Side-chain swaps in an antibody Fv designed against the toxin HicA

An arginine on a strand of the toxin HicA, from the Parcubacteria group, stood out in the modelled binding site, where it met both an aromatic ring and an acidic side chain of the starting antibody Fv. Nothing was assayed, and all structures and effects on binding were computed predictions.

Target sequence: MPKKLSNWVFRDVVGFLKAHGFGLHRVRGSEHFYKGVYGGEQRLVSVPFHGSKPIKPGTIKSIIVQSGIPETEWRADK

Starting design: VH: QITLKESGPTLVKPTQTLTLTCTFSGFSLSTSNMSVSWIRQPPGKALEWLASIFSDDDKDYNPSLKSRLTVTKDTSKNQVVLTMTNMDPVDTATYYCARSYVMIIDYWGQGTLVTVSS VL: DIQMTQSPSSLSTSVGDRVTITCRASQDIGFFLAWYQQKPGKAPKLLIYDADKLQSGVASRFSGSGSGTDFTFTISSLQPEDVATYFCQQSSGTSRTFGQGTKLEIK

Predicted complex (target, then binder):
């Protein structure tokens, strides 16, 4: 079953980022910043924490762009 | 070995400004993801977070006390300084400095009791 | 503004007993919860971070569980040296808030 990114919660996003070598760098307000390296470049990804509800689709797209990890890898998870 | 120690006056009069220094060893605030926090504990009461200062000189303050608090650092001396203005008897507490790695507070100083009285 | 409510406020029990302390958050804090031990006249010591992860050098009789709003701290078999006050603390955002503490004594 293909994974729809619109169903992802905070834990799913963080789990994927950690699996790709990103680590929690900072927390400010509701924003949790993850830092890592992908494609030889340092990346900083802002992931909002609003409890256990799904992250909005536009925010998921922004997270994917910031990570530098291709959307196809995100969708192929698990 | 990681240690932190608070120093400063133990007795302060109402309306005066409190200045406390945290001197630490075994780590550096130049290291990414490190921060030093100030926390206080009134006698017999809960711990209250006051402020944090990060390796990049960013600062977080307790919103209810922000107008009274300033935190600064001197990385070359391994020191963090807390200033708290307009002290009142309700501010009588043990004041701690502590290290955080990311958001985990893992090492605490021994604390210093500050009494505010006429 | 996230409030942390601990229960019980105090607890008296016997060596070897299982001890359970709870902490409730006023809103969902995920797994961003820590437990501290504070012995009389001493600074707090970190025992558990991220709700259920044991800090290095901490005895395995200590454990934590929970996520969201309800969290539990457990001592599987109480030892004499465990006489202390125990605090929870959340760090899901900028503010750090502590529970009021649970004073643990031995009968």
């Amino acid at each position: 079953m293909p994974k729809k990114l619109s169903n992802w919660v905070f834990r799913d996003v963080v789990g994927f980022l950690k699996a790709h070598g990103f680590g929690l760098h900072r927390v400010r307000g509701s924003e949790h910043f993850y830092k890592g390296v992908y494609g030889g470049e340092q990346r900083l990804v802002s992931v909002p924490f609003h409890g256990s509800k799904p992250i909005k689709p536009g925010t998921i797209k922004s997270i994917i762009v910031q990570s530098g990890i291709p959307e196809t890898e995100w969708r192929a998870d698990k | 070995q990681i240690t932190l120690k608070e120093s400063g006056p133990t007795l302060v009069k109402p309306t005066q400004t409190l200045t406390l220094t945290c001197t630490f060893s075994g780590f550096s605030l130049s290291t990414s993801n490190m921060s030093v926090s100030w926390i206080r504990q009134p006698p017999g009461k809960a711990l209250e977070w006051l402020a944090s200062i990060f390796s990049d000189d960013d600062k977080d303050y307790n919103p209810s006390l922000k107008s009274r608090l300033t935190v600064t650092k001197d990385t070359s001396k391994n020191q963090v300084v807390l200033t708290m203005t307009n002290m009142d008897p309700v501010d009588t507490a043990t004041y701690y400095c502590a290290r955080s790695y990311v958001m985990i507070i893992d090492y605490w100083g021994q604390g210093t009791l500050v009494t505010v009285s006429s | 503004d996230i409030q942390m409510t601990q229960s019980p406020s105090s607890l008296s029990t016997s060596v070897g007993d299982r001890v359970t302390i709870t902490c409730r958050a006023s809103q969902d804090i995920g797994f961003f919860l820590a437990w501290y031990q504070q012995k009389p006249g001493k600074a707090p010591k970190l025992l558990i971070y991220d709700a259920d992860k044991l800090q290095s050098g901490v005895a395995s009789r200590f454990s934590g569980s929970g996520s969201g709003t309800d969290f539990t701290f457990t001592i599987s078999s109480l030892q004499p040296e465990d006489v202390a006050t125990y605090f929870c603390q959340q760090s899901s955002g900028t503010s750090r808030t502590f529970g009021q503490g649970t004073k643990l004594e031995i009968k």

Residues were numbered sequentially along each chain, not by an antibody scheme. Each variant was built on and compared with the best design so far, called the template.

With the starting template as the baseline, light G30→S + light S92→V lowered predicted affinity sharply. In the template, light G30 in CDR-L1 grazed target F49, while light S92 in CDR-L3 rested against that ring and hydrogen-bonded through its backbone to target H32. The variant could not be placed reliably on the target, so no new contacts were available to explain the loss.

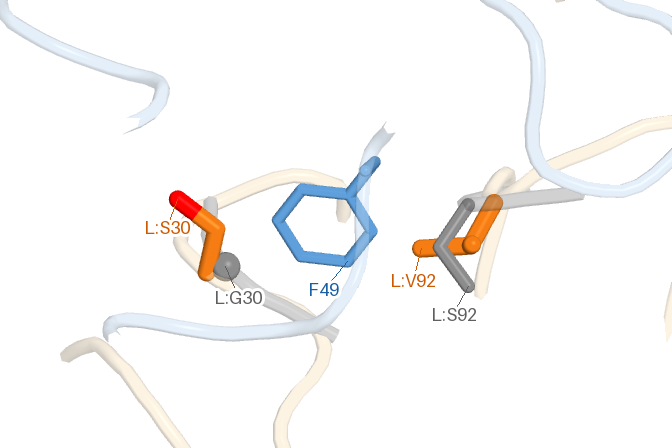
Light G30→S + light S92→V laid onto the template's pose near target F49, with old side chains gray, new ones orange and target residues blue. Each close-up shows one of several predicted models, with close polar atoms joined by dashes; a bond that most other predictions lack is treated as absent in the text.

With light S92→H + light G93→M introduced, predicted affinity fell. Light S92 had engaged target H32 and F49, and its neighbor light G93 had lain just within reach of target V27 and G29. No dependable pose emerged. Two larger side chains may have crowded CDR-L3, or the loop may have needed the flexibility of glycine.

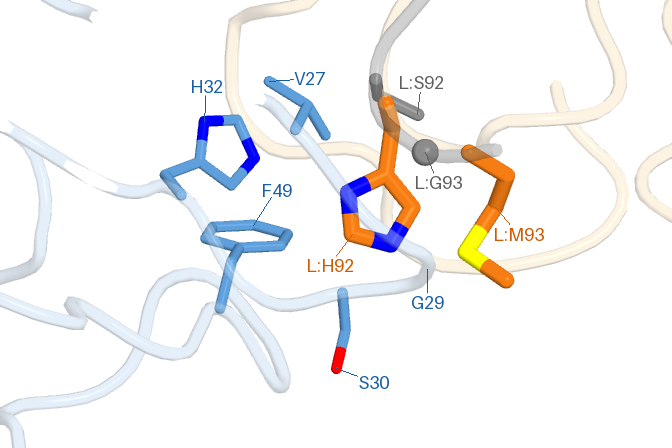
Light S92→H + light G93→M beside target V27, G29, S30, H32 and F49.

Within CDR-H2, heavy F54→Y + heavy D58→E decreased the computed affinity. Heavy F54 had lain against target R26, and heavy D58 had formed salt bridges with target R26 and R28. The variant's placement was uncertain. Because the ring and the negative charge were both kept, the result suggested little tolerance for the added hydroxyl, the longer acid or their combination.

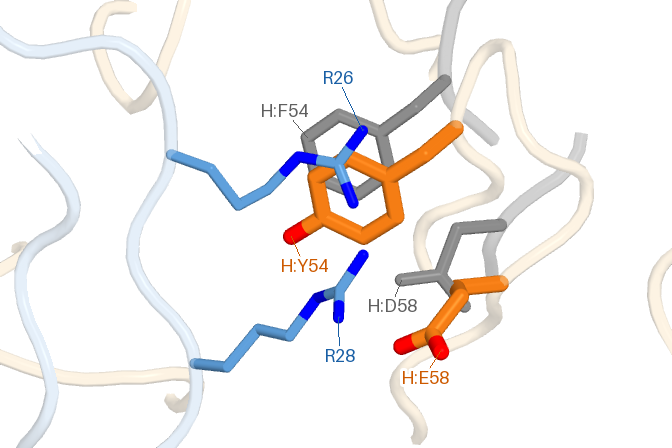
Heavy F54→Y + heavy D58→E beside target R26 and R28.

Predicted binding strength for the heavy F54→L + light I29→T variant seemed lower than for the template. Leucine removed the flat ring next to target R26, and threonine put a polar group at a CDR-L1 position that had only brushed target F49. The complex was not modelled with confidence, and either swap could have been responsible.

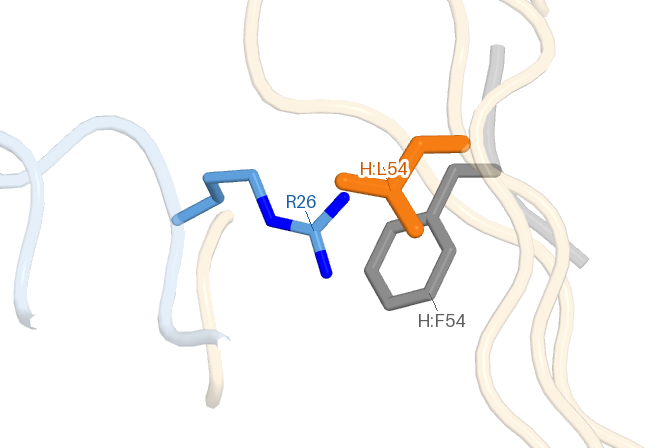
Heavy F54→L beside target R26.

Judged against the template, the heavy V102→E + light F31→Q variant's predicted hold on the target was firmer. In CDR-H3, heavy V102 had touched target L24 and H25, whereas the glutamate lay against target G23 and L24. Light F31 in CDR-L1 had lacked a steady partner, but the glutamine hydrogen-bonded to R11 on a target helix. Heavy M103 also gained contact with target L24, while heavy N33 lost its hydrogen bond to target H25. An amide suits an arginine's hydrogen-bond donors, which may have helped, although neither swap was tested alone. Both were carried forward as the new template.

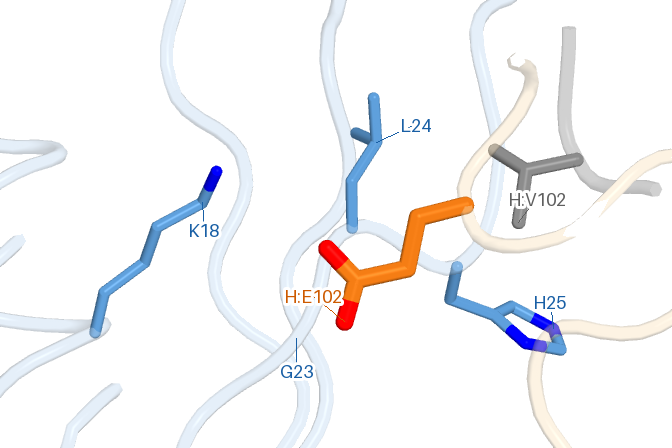
Heavy V102→E beside target K18, G23, L24 and H25.

Against this new baseline, heavy E102→T + light Q31→E kept predicted affinity about level. The threonine retained the contact with target L24 but not with target G23, and the hydrogen bond from light position 31 to target R11 became a salt bridge. Heavy N33 and heavy D56 also gained hydrogen bonds to target H25. These added polar contacts brought no net benefit, perhaps because the two swaps offset each other, and the template was retained.

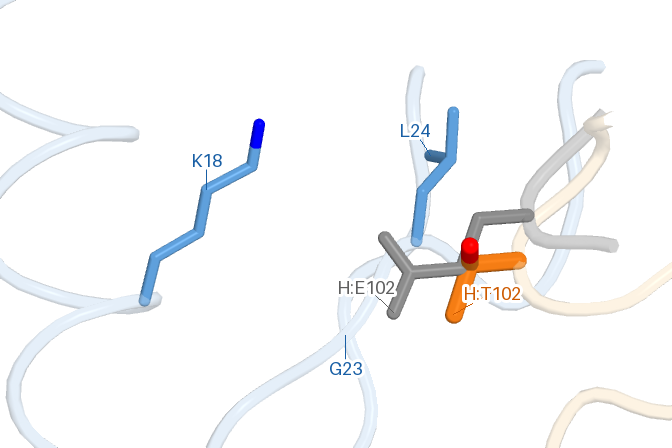
Heavy E102→T beside target K18, G23 and L24.

With light F32→P + light S92→Y introduced, the modelled affinity fell. Light F32 in CDR-L1 had nestled among the rings of target F10, H32 and F49, the last two shared with light S92. The variant had no trustworthy pose. Proline plausibly removed aromatic packing and constrained the loop, and a tyrosine on the neighboring loop apparently did not compensate.

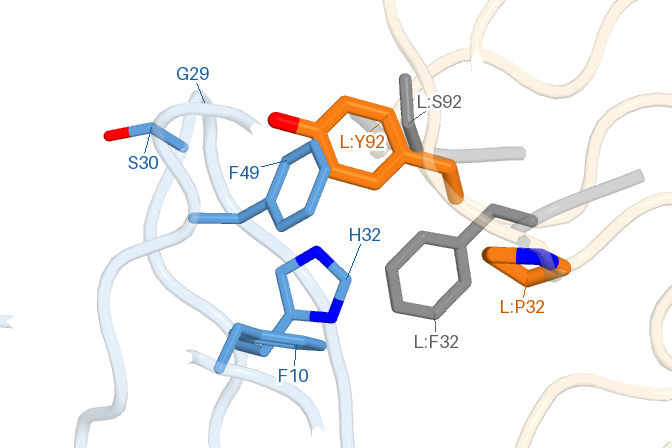
Light F32→P + light S92→Y beside target F10, G29, S30, H32 and F49.

Within CDR-L1, light D28→N + light F32→N greatly decreased the expected affinity. Light D28 had touched target G51 and hydrogen-bonded to the backbone of target S52, while light F32 had occupied the aromatic patch. The new contacts could not be established. A small amide is a poor substitute for a ring among other rings, though the lost charge at light position 28 may also have mattered.

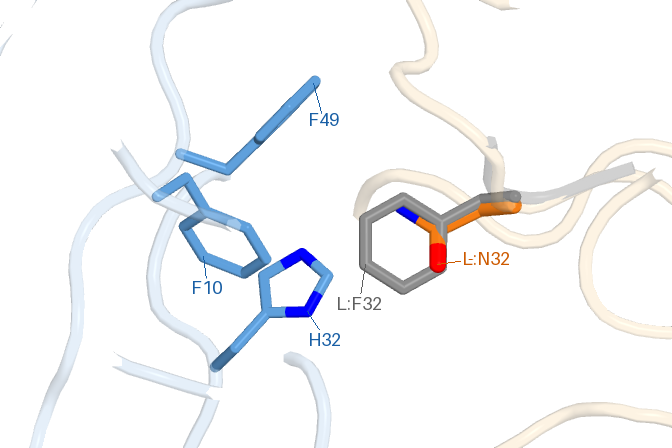
Light F32→N laid onto the template's pose near target F10, H32 and F49.

Computed binding strength for the heavy D60→W + light T94→S variant seemed far lower than for the template. There, heavy D60 in CDR-H2 formed salt bridges with target R26 and R28, and light T94 in CDR-L3 hydrogen-bonded to the backbone of target G29. No reliable binding geometry was found. Serine kept a hydroxyl, so trading an acid for a bulky ring beside the arginines was the likelier cause, though it was not isolated.

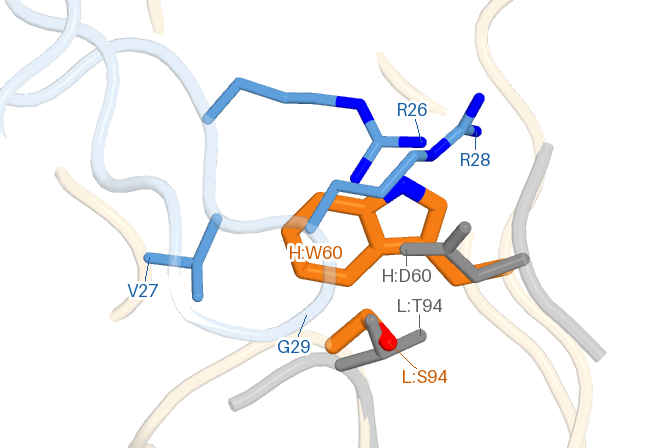
Heavy D60→W + light T94→S laid onto the template's pose near target R26, V27, R28 and G29.

Judged against the template, the heavy F54→G + heavy D58→N variant's predicted hold was much looser. Glycine deleted the ring that had covered target R26, and asparagine neutralized the acid that had paired with target R26 and R28. Although the pose was unresolved, the result was consistent with these arginines favoring a mix of aromatic packing and negative charge.

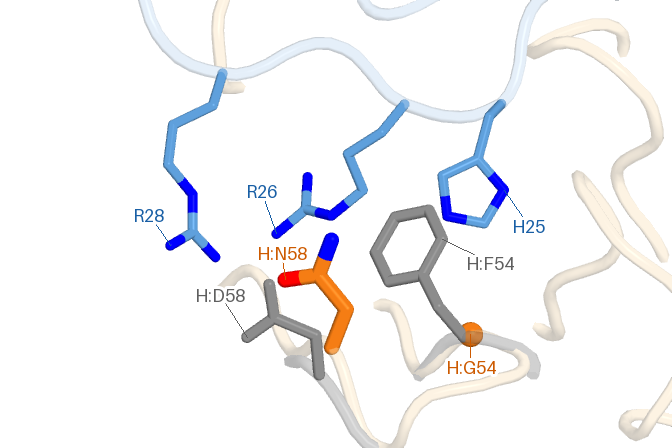
Heavy F54→G + heavy D58→N laid onto the template's pose near target H25, R26 and R28.

With the template as the baseline, heavy S32→F raised predicted affinity. The serine in CDR-H1 had scarcely reached target H25 and K35. The phenylalanine lay against both and against target G23, and its backbone hydrogen-bonded to target H25. New hydrogen bonds also joined heavy D56 to target H25 and heavy E102 to the backbone of target L24. The ring probably covered strand surface that serine had left open. This single swap was added to the template.

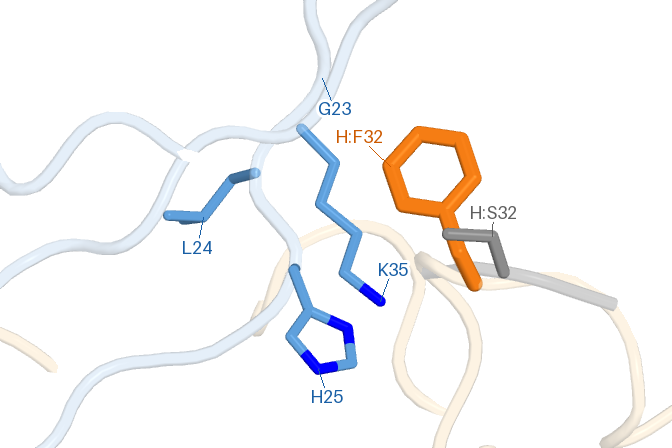
Heavy S32→F beside target G23, L24, H25 and K35.

With light G30→S introduced alone, predicted affinity fell. The serine made fuller contact with target F49 than the glycine had, and the backbone of heavy K59 gained a hydrogen bond to target R28. These gains did not explain the decline, and the swap was not kept.

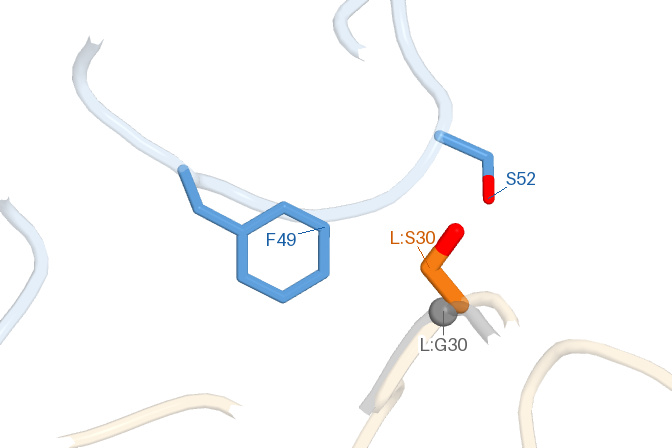
Light G30→S beside target F49 and S52.

Within CDR-H2, heavy D56→W + heavy K59→W decreased the modelled affinity steeply. The hydrogen bond from heavy D56 to target H25 gave way to a tryptophan that only skimmed target H25 and K35. Heavy K59 had been marginally near target R28, and its replacement hydrogen-bonded through the backbone to target R26. Neither large ring found substantial packing, and removing an acid beside this basic surface may have added to the cost.

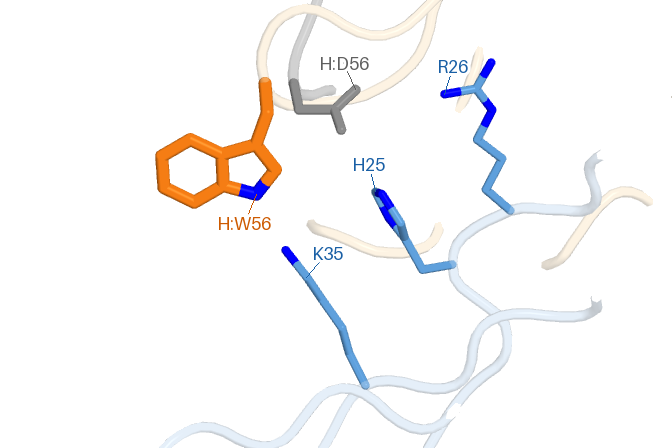
Heavy D56→W beside target H25, R26 and K35.

Predicted binding strength for the light G30→S + light S92→V variant, now built on the current template, seemed higher than for that template. Both new side chains pressed against target F49, and light V92 preserved the backbone hydrogen bond to target H32. Light D28 gained contact with target S52, and light T94 hydrogen-bonded to the backbone of target V27. Light Q31 exchanged its hydrogen bond to target R11 for packing, light F32 lost contact with target H32, and heavy D56 lost its hydrogen bond to target H25.

The pair was carried forward. Since light G30→S alone had been unfavorable on the same template, the valine appeared to supply the benefit, by itself or together with the serine, plausibly through nonpolar contact with target F49. The same pair had fared very poorly in the starting design, so its value depended on the swaps adopted in between.

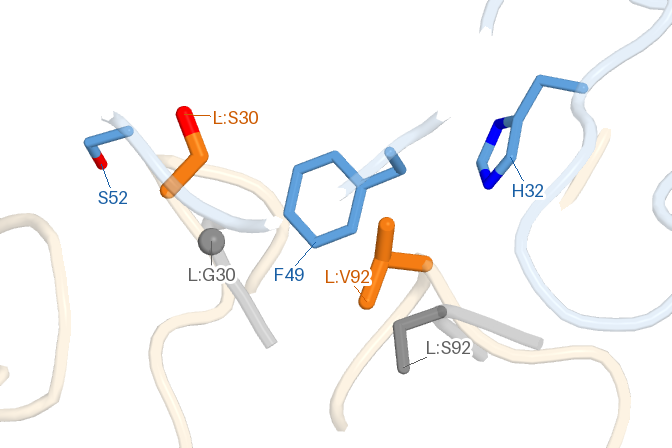
Light G30→S + light S92→V beside target H32, F49 and S52.

Judged against the updated template, the heavy F32→I variant's predicted hold was looser. Isoleucine still touched target H25 and K35, but lost the contact with target G23 and the backbone hydrogen bond to target H25. Heavy E102 lost its hydrogen bond to the backbone of target L24. Heavy D56 traded its salt bridge with target R26 for packing and a hydrogen bond at target H25, and heavy D58 gained packing against target R26. A branched nonpolar side chain apparently could not replace the broad ring.

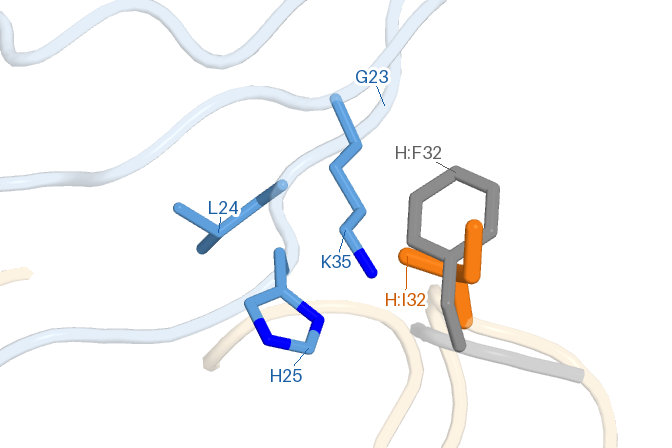
Heavy F32→I beside target G23, L24, H25 and K35.

The best design overall therefore carried heavy S32→F + heavy V102→E + light G30→S + light F31→Q + light S92→V. It was predicted to bind far better than the start, with moderate confidence in the modelled interface.

Final design: VH: QITLKESGPTLVKPTQTLTLTCTFSGFSLSTFNMSVSWIRQPPGKALEWLASIFSDDDKDYNPSLKSRLTVTKDTSKNQVVLTMTNMDPVDTATYYCARSYEMIIDYWGQGTLVTVSS VL: DIQMTQSPSSLSTSVGDRVTITCRASQDISQFLAWYQQKPGKAPKLLIYDADKLQSGVASRFSGSGSGTDFTFTISSLQPEDVATYFCQQSVGTSRTFGQGTKLEIK

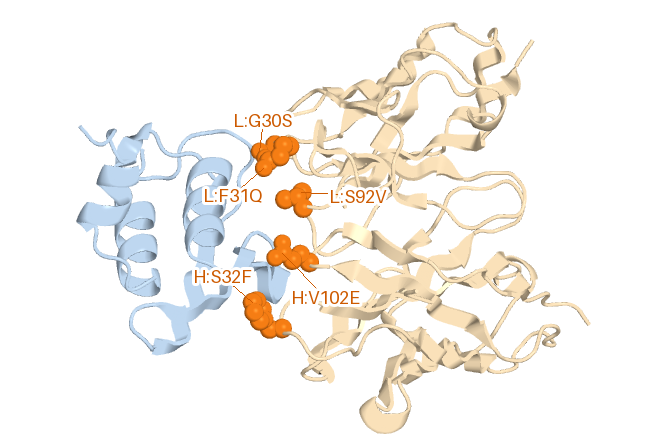
The whole final complex, with the target pale blue, the binder pale orange and side chains that differ from the start as orange spheres.

Taken together, the predictions favored an acidic CDR-H2 facing target R26 and R28, with aspartates at heavy positions 56, 58 and 60 and phenylalanine at heavy 54. The clearest single preference was for phenylalanine at heavy 32, across target G23, H25 and K35. Nearby, heavy E102 formed a salt bridge with target K18 in the final model, and heavy M103 supplied nonpolar contact with target L24 and V27. Around target F10 and F49, the favored combination was light F32 with the compact pair of light S30 and light V92. A polar residue at light 31 faced target R11, while light D28 and light T94 hydrogen-bonded to the target backbone.

The predictions disfavored variants that put tryptophan into CDR-H2, altered its aspartates, or replaced the phenylalanines at heavy 32, heavy 54 or light 32, although most of that evidence came from paired swaps. They also argued against taking light S30 without light V92, or assuming that this pair would help on any template.